The target, a STAS/SEC14 domain-containing protein from Hymenobacteraceae: MNNKWEVCSAHSNISLEYVSEQDWFYVKWSGHIHPDDVVAAATKFLELQQEKRCPKLLNDKSEVTGEWEEANDWLEYEWMPQVEKLGLQYLALVLSRDMHDLSTAQNLQRRVSNLCQVGLFNDVPSAQEWLSSFAVPKQR

The starting antibody Fv: VH: QVQLVQSGAEVKKPGSSVKVSCKASGYTFTDDSMHWVRQAPGQGLEWIGVIFPLTGVAAYNQKFKGRATITADKSTSTAYMELSSLRSEDTAVYYCARLAKPSPHIKGILDVWGQGTLVTVSS VL: QIQLTQSPSSLSASVGDRVTITCSASSSVNYIYWYQQKPGKAPKAWIYKTSNLESGVPSRFSGSGSGTDYTLTISSLQPEDFATYYCQQRQRGVLTFGGGTKVEIK

Predicted structure:
Amino acid sequence: MNNKWEVCSAHSNISLEYVSEQDWFYVKWSGHIHPDDVVAAATKFLELQQEKRCPKLLNDKSEVTGEWEEANDWLEYEWMPQVEKLGLQYLALVLSRDMHDLSTAQNLQRRVSNLCQVGLFNDVPSAQEWLSSFAVPKQR
Amino acid sequence: QVQLVQSGAEVKKPGSSVKVSCKASGYTFTDDSMHWVRQAPGQGLEWIGVIFPLTGVAAYNQKFKGRATITADKSTSTAYMELSSLRSEDTAVYYCARLAKPSPHIKGILDVWGQGTLVTVSS
Amino acid sequence: QIQLTQSPSSLSASVGDRVTITCSASSSVNYIYWYQQKPGKAPKAWIYKTSNLESGVPSRFSGSGSGTDYTLTISSLQPEDFATYYCQQRQRGVLTFGGGTKVEIK
């Protein structure tokens, strides 16, 4: 069973992994990210989510550069309605130390908090602890 | 060349249903959302709802929730809008329209429209 | 749901005139989108994200605004510009349109 996928561009690599023990997706971003990279990876997640219906997503952008705030419009209007209907309930966003990245993540959090619980974190262990605090049935 | 071709005009009685089709060509059908918008004679534009063909998820203007059903058939690249319990005020031209998205920018505008389907509801 | 009020509902103007159409939102929106519609035709995408011209739209058109107040301006009206113009927003995943502004030849 394949639990790992990749979305690549000229300057970025995004890996998606279904972590069966925790019943969450772990998405790790590498390189220099543009809004189109966000759309491509989020679209890949939608494809996988049709089968997985996973309630939790750990989104790790701790090691990236780039500016992608333009993608938040698409994520609010196009991505979130679909992924919420496909079972996503908790979204953990792990940020880099860039203050611009925090502003981008807060903007997204405000846009989508009515559909999904969004947490912002400075490291993966904190995000994992937060996601683990929610008891979600494994039925699909 | 991106094109949306709709089914032909229909005349319906009050209380019946209509199903309008919209066949897409010239792009990957599952990449973009498809919206439905209507225009009553001499009136403005009114959004009915959207289908996301990739996932089959639909969303509706609250005004039409319960009467409108929007679907997509990926195998034929065709979207459908069905409106039930028709009334005379549902007489309108019904449009499908694709939402423009990426490359180089995330635009977010309805960039390609079908030719429109006149639905006339009369006794 | 956000209401869009366009002003004026119609106007008459001569070729060469500067034309300004306003679109007022009942609450703040991030962007306004504009469409041109000619009689018997489907609307055409015209201006996206407030100020960006769609491909093929003449440079005499411009869009501006923020918050609740937005405009479409035609710097020198041409015969092919006589049409109805609609503004649109899509905040919170709900699309609403303004009532339209019909631009007619004087």
């Amino acid at each position: 069973m394949n639990n790992k996928w990749e979305v690549c561009s000229a300057h970025s690599n995004i890996s998606l992994e279904y972590v069966s023990e925790q019943d969450w997706f772990y998405v790790k971003w590498s390189g220099h990210i543009h809004p189109d990279d966000v759309v491509a990876a989020a679209t890949k997640f939608l494809e996988l989510q049709q089968e997985k219906r996973c309630p939790k997503l750990l989104n790790d952008k701790s090691e990236v550069t780039g500016e992608w705030e333009e993608a938040n419009d698409w994520l609010e209007y196009e991505w979130m309605p679909q992924v919420e209907k496909l079972g996503l309930q908790y979204l953990a966003l792990v940020l880099s130390r860039d203050m611009h990245d925090l502003s981008t993540a807060q903007n997204l959090q405000r846009r989508v908090s009515n559909l999904c619980q969004v947490g912002l974190f400075n490291d993966v262990p904190s995000a994992q602890e937060w996601l683990s605090s929610f008891a979600v049935p494994k039925q699909r | 060349q991106v094109q949306l071709v709709q089914s032909g005009a229909e005349v319906k009685k009050p209380g019946s249903s209509v199903k309008v089709s919209c066949k897409a060509s010239g792009y990957t059908f599952t990449d973009d959302s498809m919206h439905w918008v209507r225009q009553a004679p001499g009136q403005g534009l009114e959004w009915i709802g959207v289908i996301f063909p990739l996932t089959g998820v639909a969303a509706y203007n609250q005004k039409f929730k319960g009467r409108a059903t929007i679907t997509a058939d990926k195998s034929t690249s065709t979207a459908y809008m069905e409106l039930s319990s028709l009334r005379s005020e549902d007489t309108a031209v019904y449009y499908c329209a694709r939402l423009a998205k990426p490359s180089p920018h995330i635009k977010g505008i309805l960039d390609v429209w079908g030719q429109g389907t006149l639905v006339t509801v009369s006794s | 749901q956000i209401q869009l009020t366009q002003s004026p509902s119609s106007l008459s103007a001569s070729v060469g005139d500067r034309v300004t159409i306003t679109c007022s939102a009942s609450s703040s929106v991030n962007y306004i989108y504009w469409y041109q519609q000619k009689p018997g035709k489907a609307p055409k995408a015209w201006i996206y994200k407030t100020s960006n011209l769609e491909s093929g739209v003449p440079s005499r058109f411009s869009g501006s605004g923020s918050g609740t107040d937005y405009t479409l301006t035609i710097s020198s009206l041409q015969p092919e510009d006589f049409a109805t113009y609609y503004c649109q927003q899509r905040q919170r995943g709900v699309l609403t349109f303004g009532g339209g502004t019909k631009v007619e030849i004087k």

The site is a helical surface where acidic Glu70, Asp73 and Glu78 flank aromatic Trp74 and Tyr77. VH CDR-H2 covers a neighboring patch around Leu46, Gln82 and Leu86. Binder residues are marked VH or VL, unmarked residues are the target's, and numbering is sequential along each chain. All structures and changes in binding here are computed, not measured.

VH Ile106 rests against Val39, Ala71 and Trp74, while VL Gly93 grazes Tyr77. Is VH I106E/VL G93F likely to hurt the interaction? No, predicted binding stays about the same, so the start remains the running best. The glutamate only brushes Asp73, but the phenylalanine reaches Pro81 and Leu115, perhaps offsetting the lost packing.

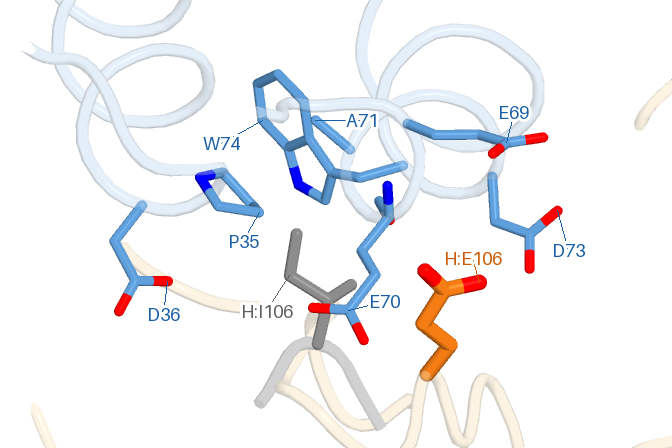
VH I106E near Asp73 and Trp74, with the old side chain gray, the new orange and target residues blue. Dashes in these pictures mark polar contacts in a single prediction; the text follows the consensus of the predictions, so the two can differ.

VH Phe52 and VH Leu99 both lean on Glu78, and VL Tyr31 skims Asp73. Does VH F52P/VH L99D/VL Y31G make a weaker binder? Yes, it is predicted to be weaker. The proline touches only Gln82, the glycine has no steady partner, and the aspartate sits near Glu78, which probably repels it.

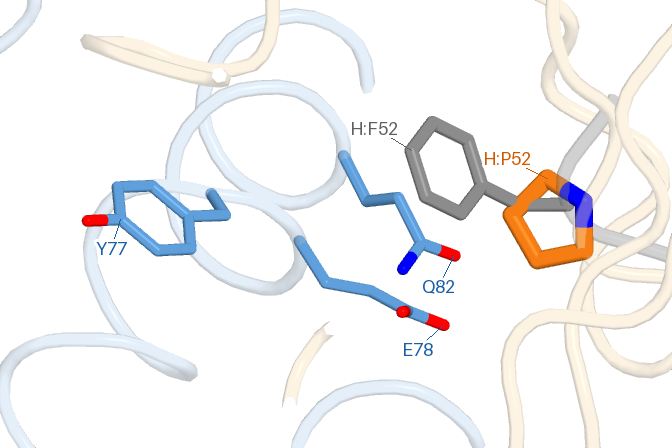
VH F52P beside Tyr77, Glu78 and Gln82.

VH Ser33 hydrogen-bonds to Glu78, VH Leu54 covers Leu46 and Glu47, and VH Ile106 meets Trp74. Is the VH S33R/L54Y/I106V mutant going to bind worse? Yes, far worse by prediction. No reliable pose emerges, so contacts cannot explain the loss.

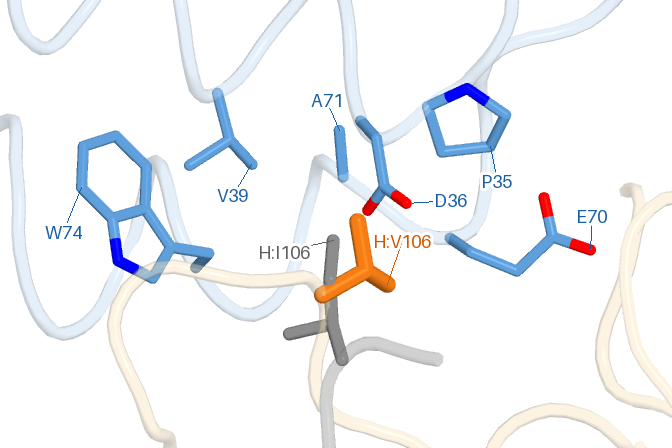
VH I106V near Val39, Ala71 and Trp74.

VH Leu54 lies on Leu46, VH Lys101 lies on Trp74, and VL Arg92 lightly touches Glu76 and Tyr77. Is VH L54P/VH K101D/VL R92W an improvement or a regression? A large predicted regression, without a dependable pose. Aspartate may suit this acidic site poorly, but no swap can be singled out.

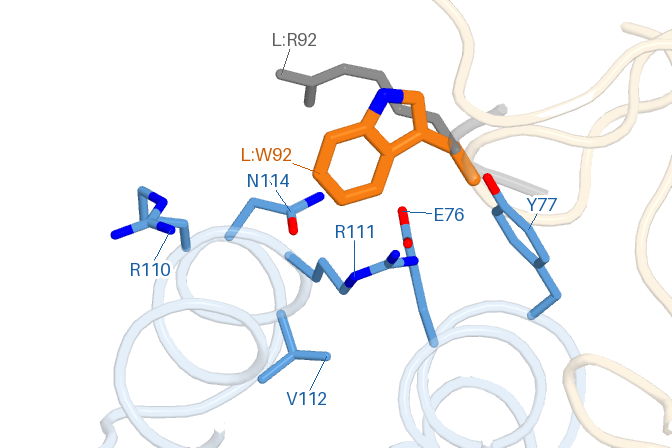
VL R92W laid onto the earlier design's pose, near Glu76, Tyr77 and Asn114.

VH Val57 contacts Gln82 and Lys85, and VH Lys101 contacts Trp74. How would binding shift with VH V57K/K101F? It is expected to weaken sharply. The model finds no convincing placement, so repulsion between the new lysine and Lys85 is only a guess.

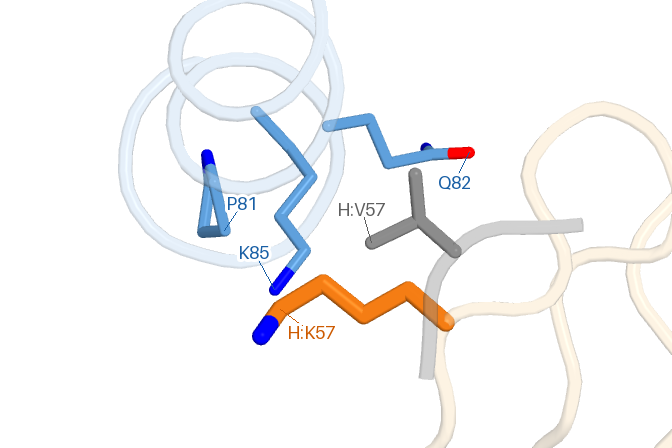
VH V57K beside Pro81, Gln82 and Lys85.

VH Ser33 bonds to Glu78, while VL Asn30 hardly reaches Tyr77 and Arg111. Will the target be bound less tightly after VH S33D/VL N30R? No, more tightly in the prediction, and this becomes the running best. The arginine forms a salt bridge with Glu76 and lies against Arg111 despite their shared charge, while VH Lys101 gains a bridge to Glu78. These pairings may outweigh placing aspartate near Glu78.

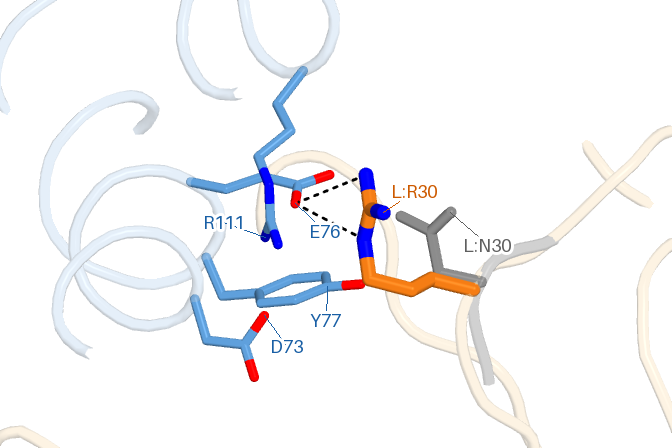
VL N30R near Glu76 and Arg111, with the old binder laid onto the new pose.

VH Thr55 nestles against Leu46, Gln50 and Leu86 and bonds to Gln82, while VL Arg30 pairs with Glu76. Is VH T55S/VL R30K likely to hurt the interaction? Yes, predicted binding falls. Serine keeps the hydrogen bond but loses the packing, probably for want of threonine's methyl group. Lysine pairs with Asp73 instead of Glu76, so even conservative swaps change contacts.

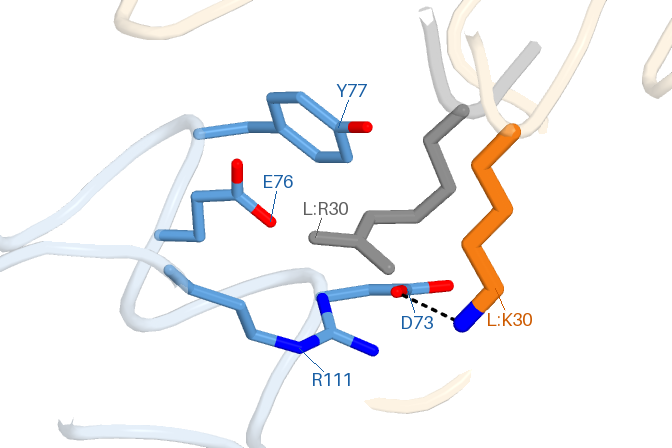
VL R30K among Asp73, Glu76 and Arg111.

VH Lys101 bridges to Glu78, VH Pro104 sits on Pro35, and VL Arg30 bridges to Glu76. Does VH K101F/VH P104G/VL R30K make a weaker binder? Yes, much weaker as computed. Phenylalanine lies against Trp74 and Glu78, glycine makes only glancing contacts, and lysine again turns to Asp73. Losing the original salt bridges, along with nearby packing on Tyr77, plausibly contributes.

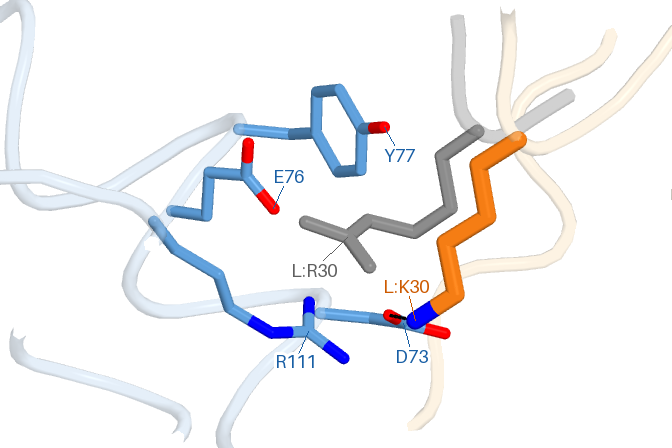
VL R30K with Asp73, Glu76 and Tyr77.

VH Ile106 now touches Asp73, Trp74 and Tyr77, and VL Gly93 grazes Pro81. Is the VH I106Y/VL G93A mutant going to bind worse? No, it is predicted to bind better, and both swaps carry forward. Tyrosine keeps those partners and adds Glu78, while alanine settles onto Pro81. Both larger side chains probably fill spare room, and VH Ser103 also gains a hydrogen bond to Asp36.

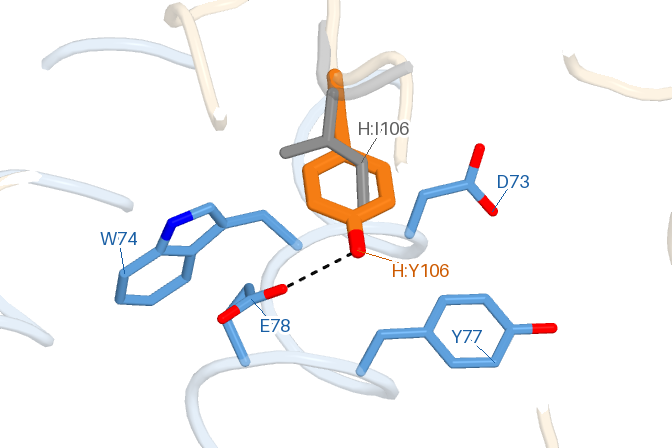
VH I106Y beside Asp73, Trp74, Tyr77 and Glu78.

VH Pro104 rests on Pro35 and Asp36, and VL Arg92 on Leu115. Is VH P104G/VL R92G an improvement or a regression? Neither, as modelled binding is on par, and the running best stands. VH Gly104 bonds to Asp36 through its backbone, VL Gly92 brushes Tyr77 and Pro81, and VH Pro102 meets Trp74. The gains may balance losses that include the VH Lys101 salt bridge.

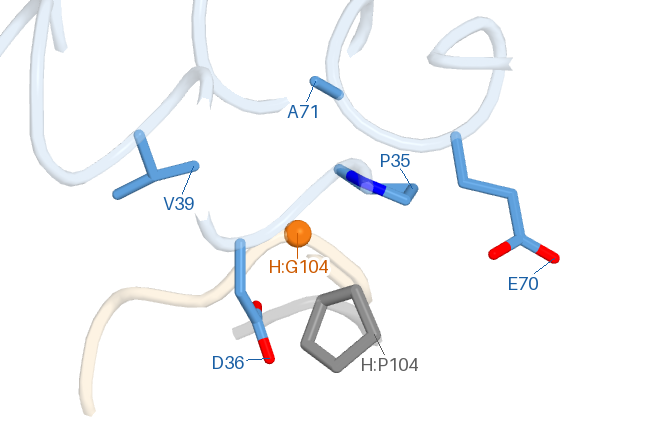
VH P104G near Pro35 and Asp36.

VH Leu54 touches Glu47, VH Lys101 engages Trp74 and Glu78, and VH Pro104 covers Pro35 and Asp36. How would binding shift with VH L54Y/K101H/P104M? It is expected to stay about level, so the swaps are not kept. Tyrosine moves onto Thr43 and Leu46, histidine trades the salt bridge for a hydrogen bond to Trp74, and methionine retains proline's partners. The exchange appears roughly even.

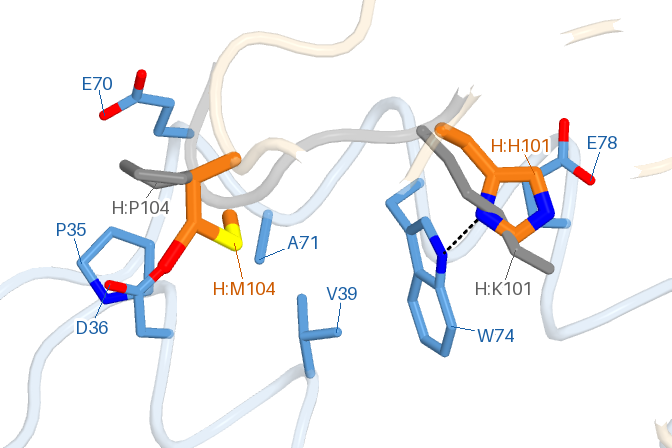
VH P104M/K101H with Pro35, Asp36, Trp74 and Glu78.

VH Leu54 leans on Glu47, while VL Arg30 engages Glu76, Tyr77 and Arg111. Will the target be bound less tightly after VH L54R/VL R30N? Yes, far less tightly by prediction. The new arginine pairs with Glu47, but asparagine merely skims Tyr77. A salt bridge at Glu47 apparently cannot replace what VL Arg30 supplies, though the VH swap may carry its own cost.

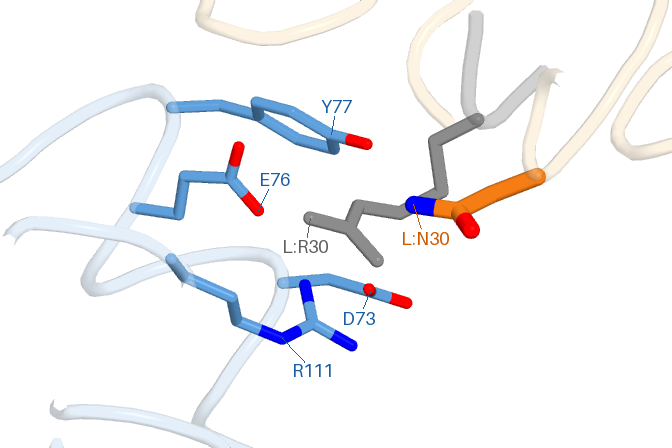
VL R30N near Glu76, Tyr77 and Arg111.

VH Asp33 sits near like-charged Glu78, VH Ala100 has no steady target contact, and VL Arg92 touches Leu115. Is VH D33S/VH A100P/VL R92G likely to hurt the interaction? No, it is predicted to help, giving a new running best. Serine restores the hydrogen bond to Glu78, VH Phe52 gains Glu78 and Pro81, and glycine grazes Tyr77 and Pro81. Relief of repulsion is a plausible cause, though proline, also without steady contact, might stiffen its loop.

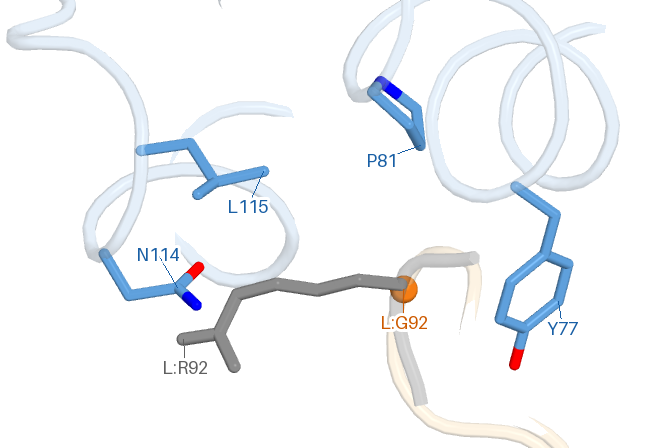
VL R92G beside Tyr77, Pro81 and Leu115.

VH Leu54 covers Leu46 and Glu47, VL Tyr31 hydrogen-bonds to Asp73, and VL Gly92 skims Tyr77 and Pro81. Does VH L54E/VL Y31L/VL G92Y make a weaker binder? Yes, a far weaker one in the model. The new tyrosine reaches Glu76, Arg111 and Asn114, but glutamate and leucine make only faint contact. Lost Leu46 packing and the missing bond to Asp73 probably outweigh that gain.

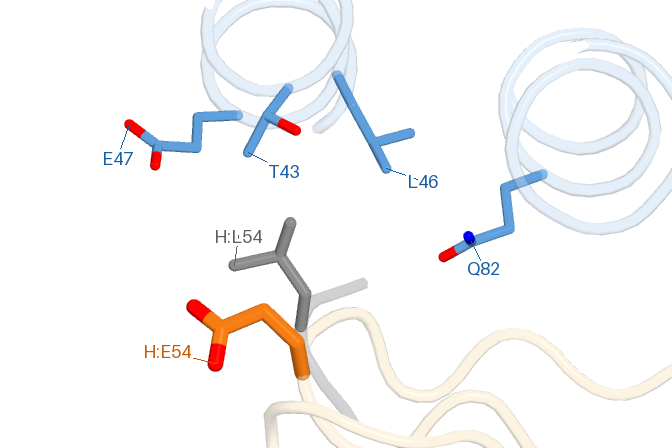
VH L54E near Thr43, Leu46 and Glu47.

VH Phe52 spans Glu78, Pro81 and Gln82, and VH Thr55 contacts Leu46, Gln50, Gln82 and Leu86. Is the VH F52H/T55Q mutant going to bind worse? Yes, predicted binding is far worse. Histidine holds only Gln82 and glutamine only Leu46, while the pose shifts and VH Ser33 loses its bond. This patch seems to need a close fit that these polar replacements do not provide.

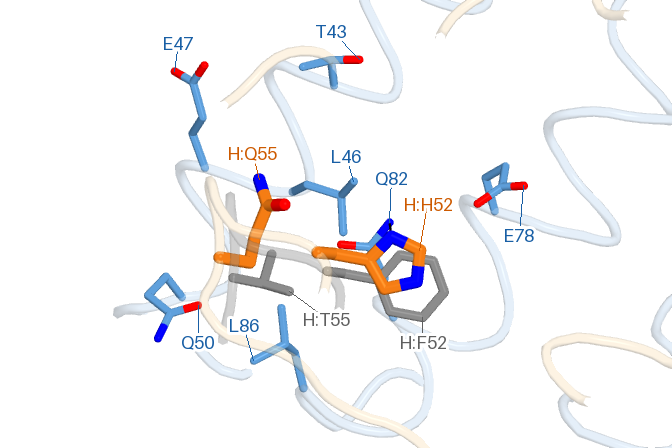
VH T55Q/F52H among Leu46, Glu78, Gln82 and Leu86.

The overall best carries VH A100P/I106Y and VL N30R/R92G/G93A. It has a confidently modelled interface and is predicted to bind far better than the start.

Its sequence: VH: QVQLVQSGAEVKKPGSSVKVSCKASGYTFTDDSMHWVRQAPGQGLEWIGVIFPLTGVAAYNQKFKGRATITADKSTSTAYMELSSLRSEDTAVYYCARLPKPSPHYKGILDVWGQGTLVTVSS VL: QIQLTQSPSSLSASVGDRVTITCSASSSVRYIYWYQQKPGKAPKAWIYKTSNLESGVPSRFSGSGSGTDYTLTISSLQPEDFATYYCQQRQGAVLTFGGGTKVEIK

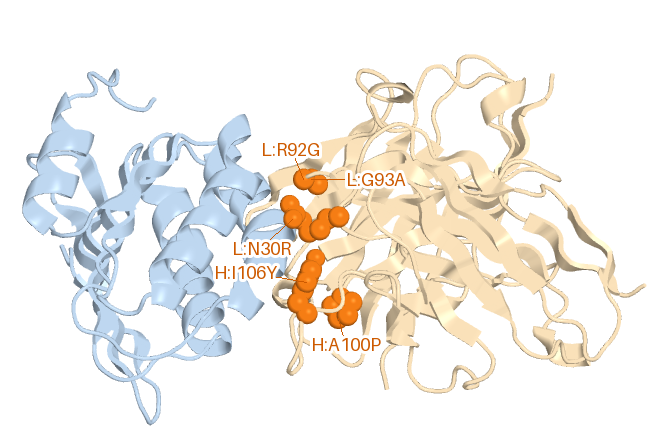
The final complex, with the target pale blue, the binder pale orange and side chains that differ from the start as orange spheres.

The predictions favor meeting this target's acids with positive charges and hydrogen-bond donors: VL Arg30 at Glu76, VL Lys49 and VL Tyr31 at Asp73, and VL Arg90 and VH Ser33 at Glu78. They also favor close packing, with aromatic VH Tyr106 along Trp74 and Tyr77, and small VL Ala93 on Pro81. The patch spanning Leu46, Gln82 and Leu86 suits the largely nonpolar surface of VH Phe52, VH Leu54, VH Thr55 and VH Val57. VH position 104 appears more forgiving.

Because the swaps come in groups, each preference is an inference. With that caution, the predictions argue against replacing VL Arg30 even with lysine, removing VL Tyr31, disturbing VH Phe52 or VH Thr55, placing phenylalanine or aspartate at VH position 101, and putting charge at VH position 54 or lysine at VH position 57.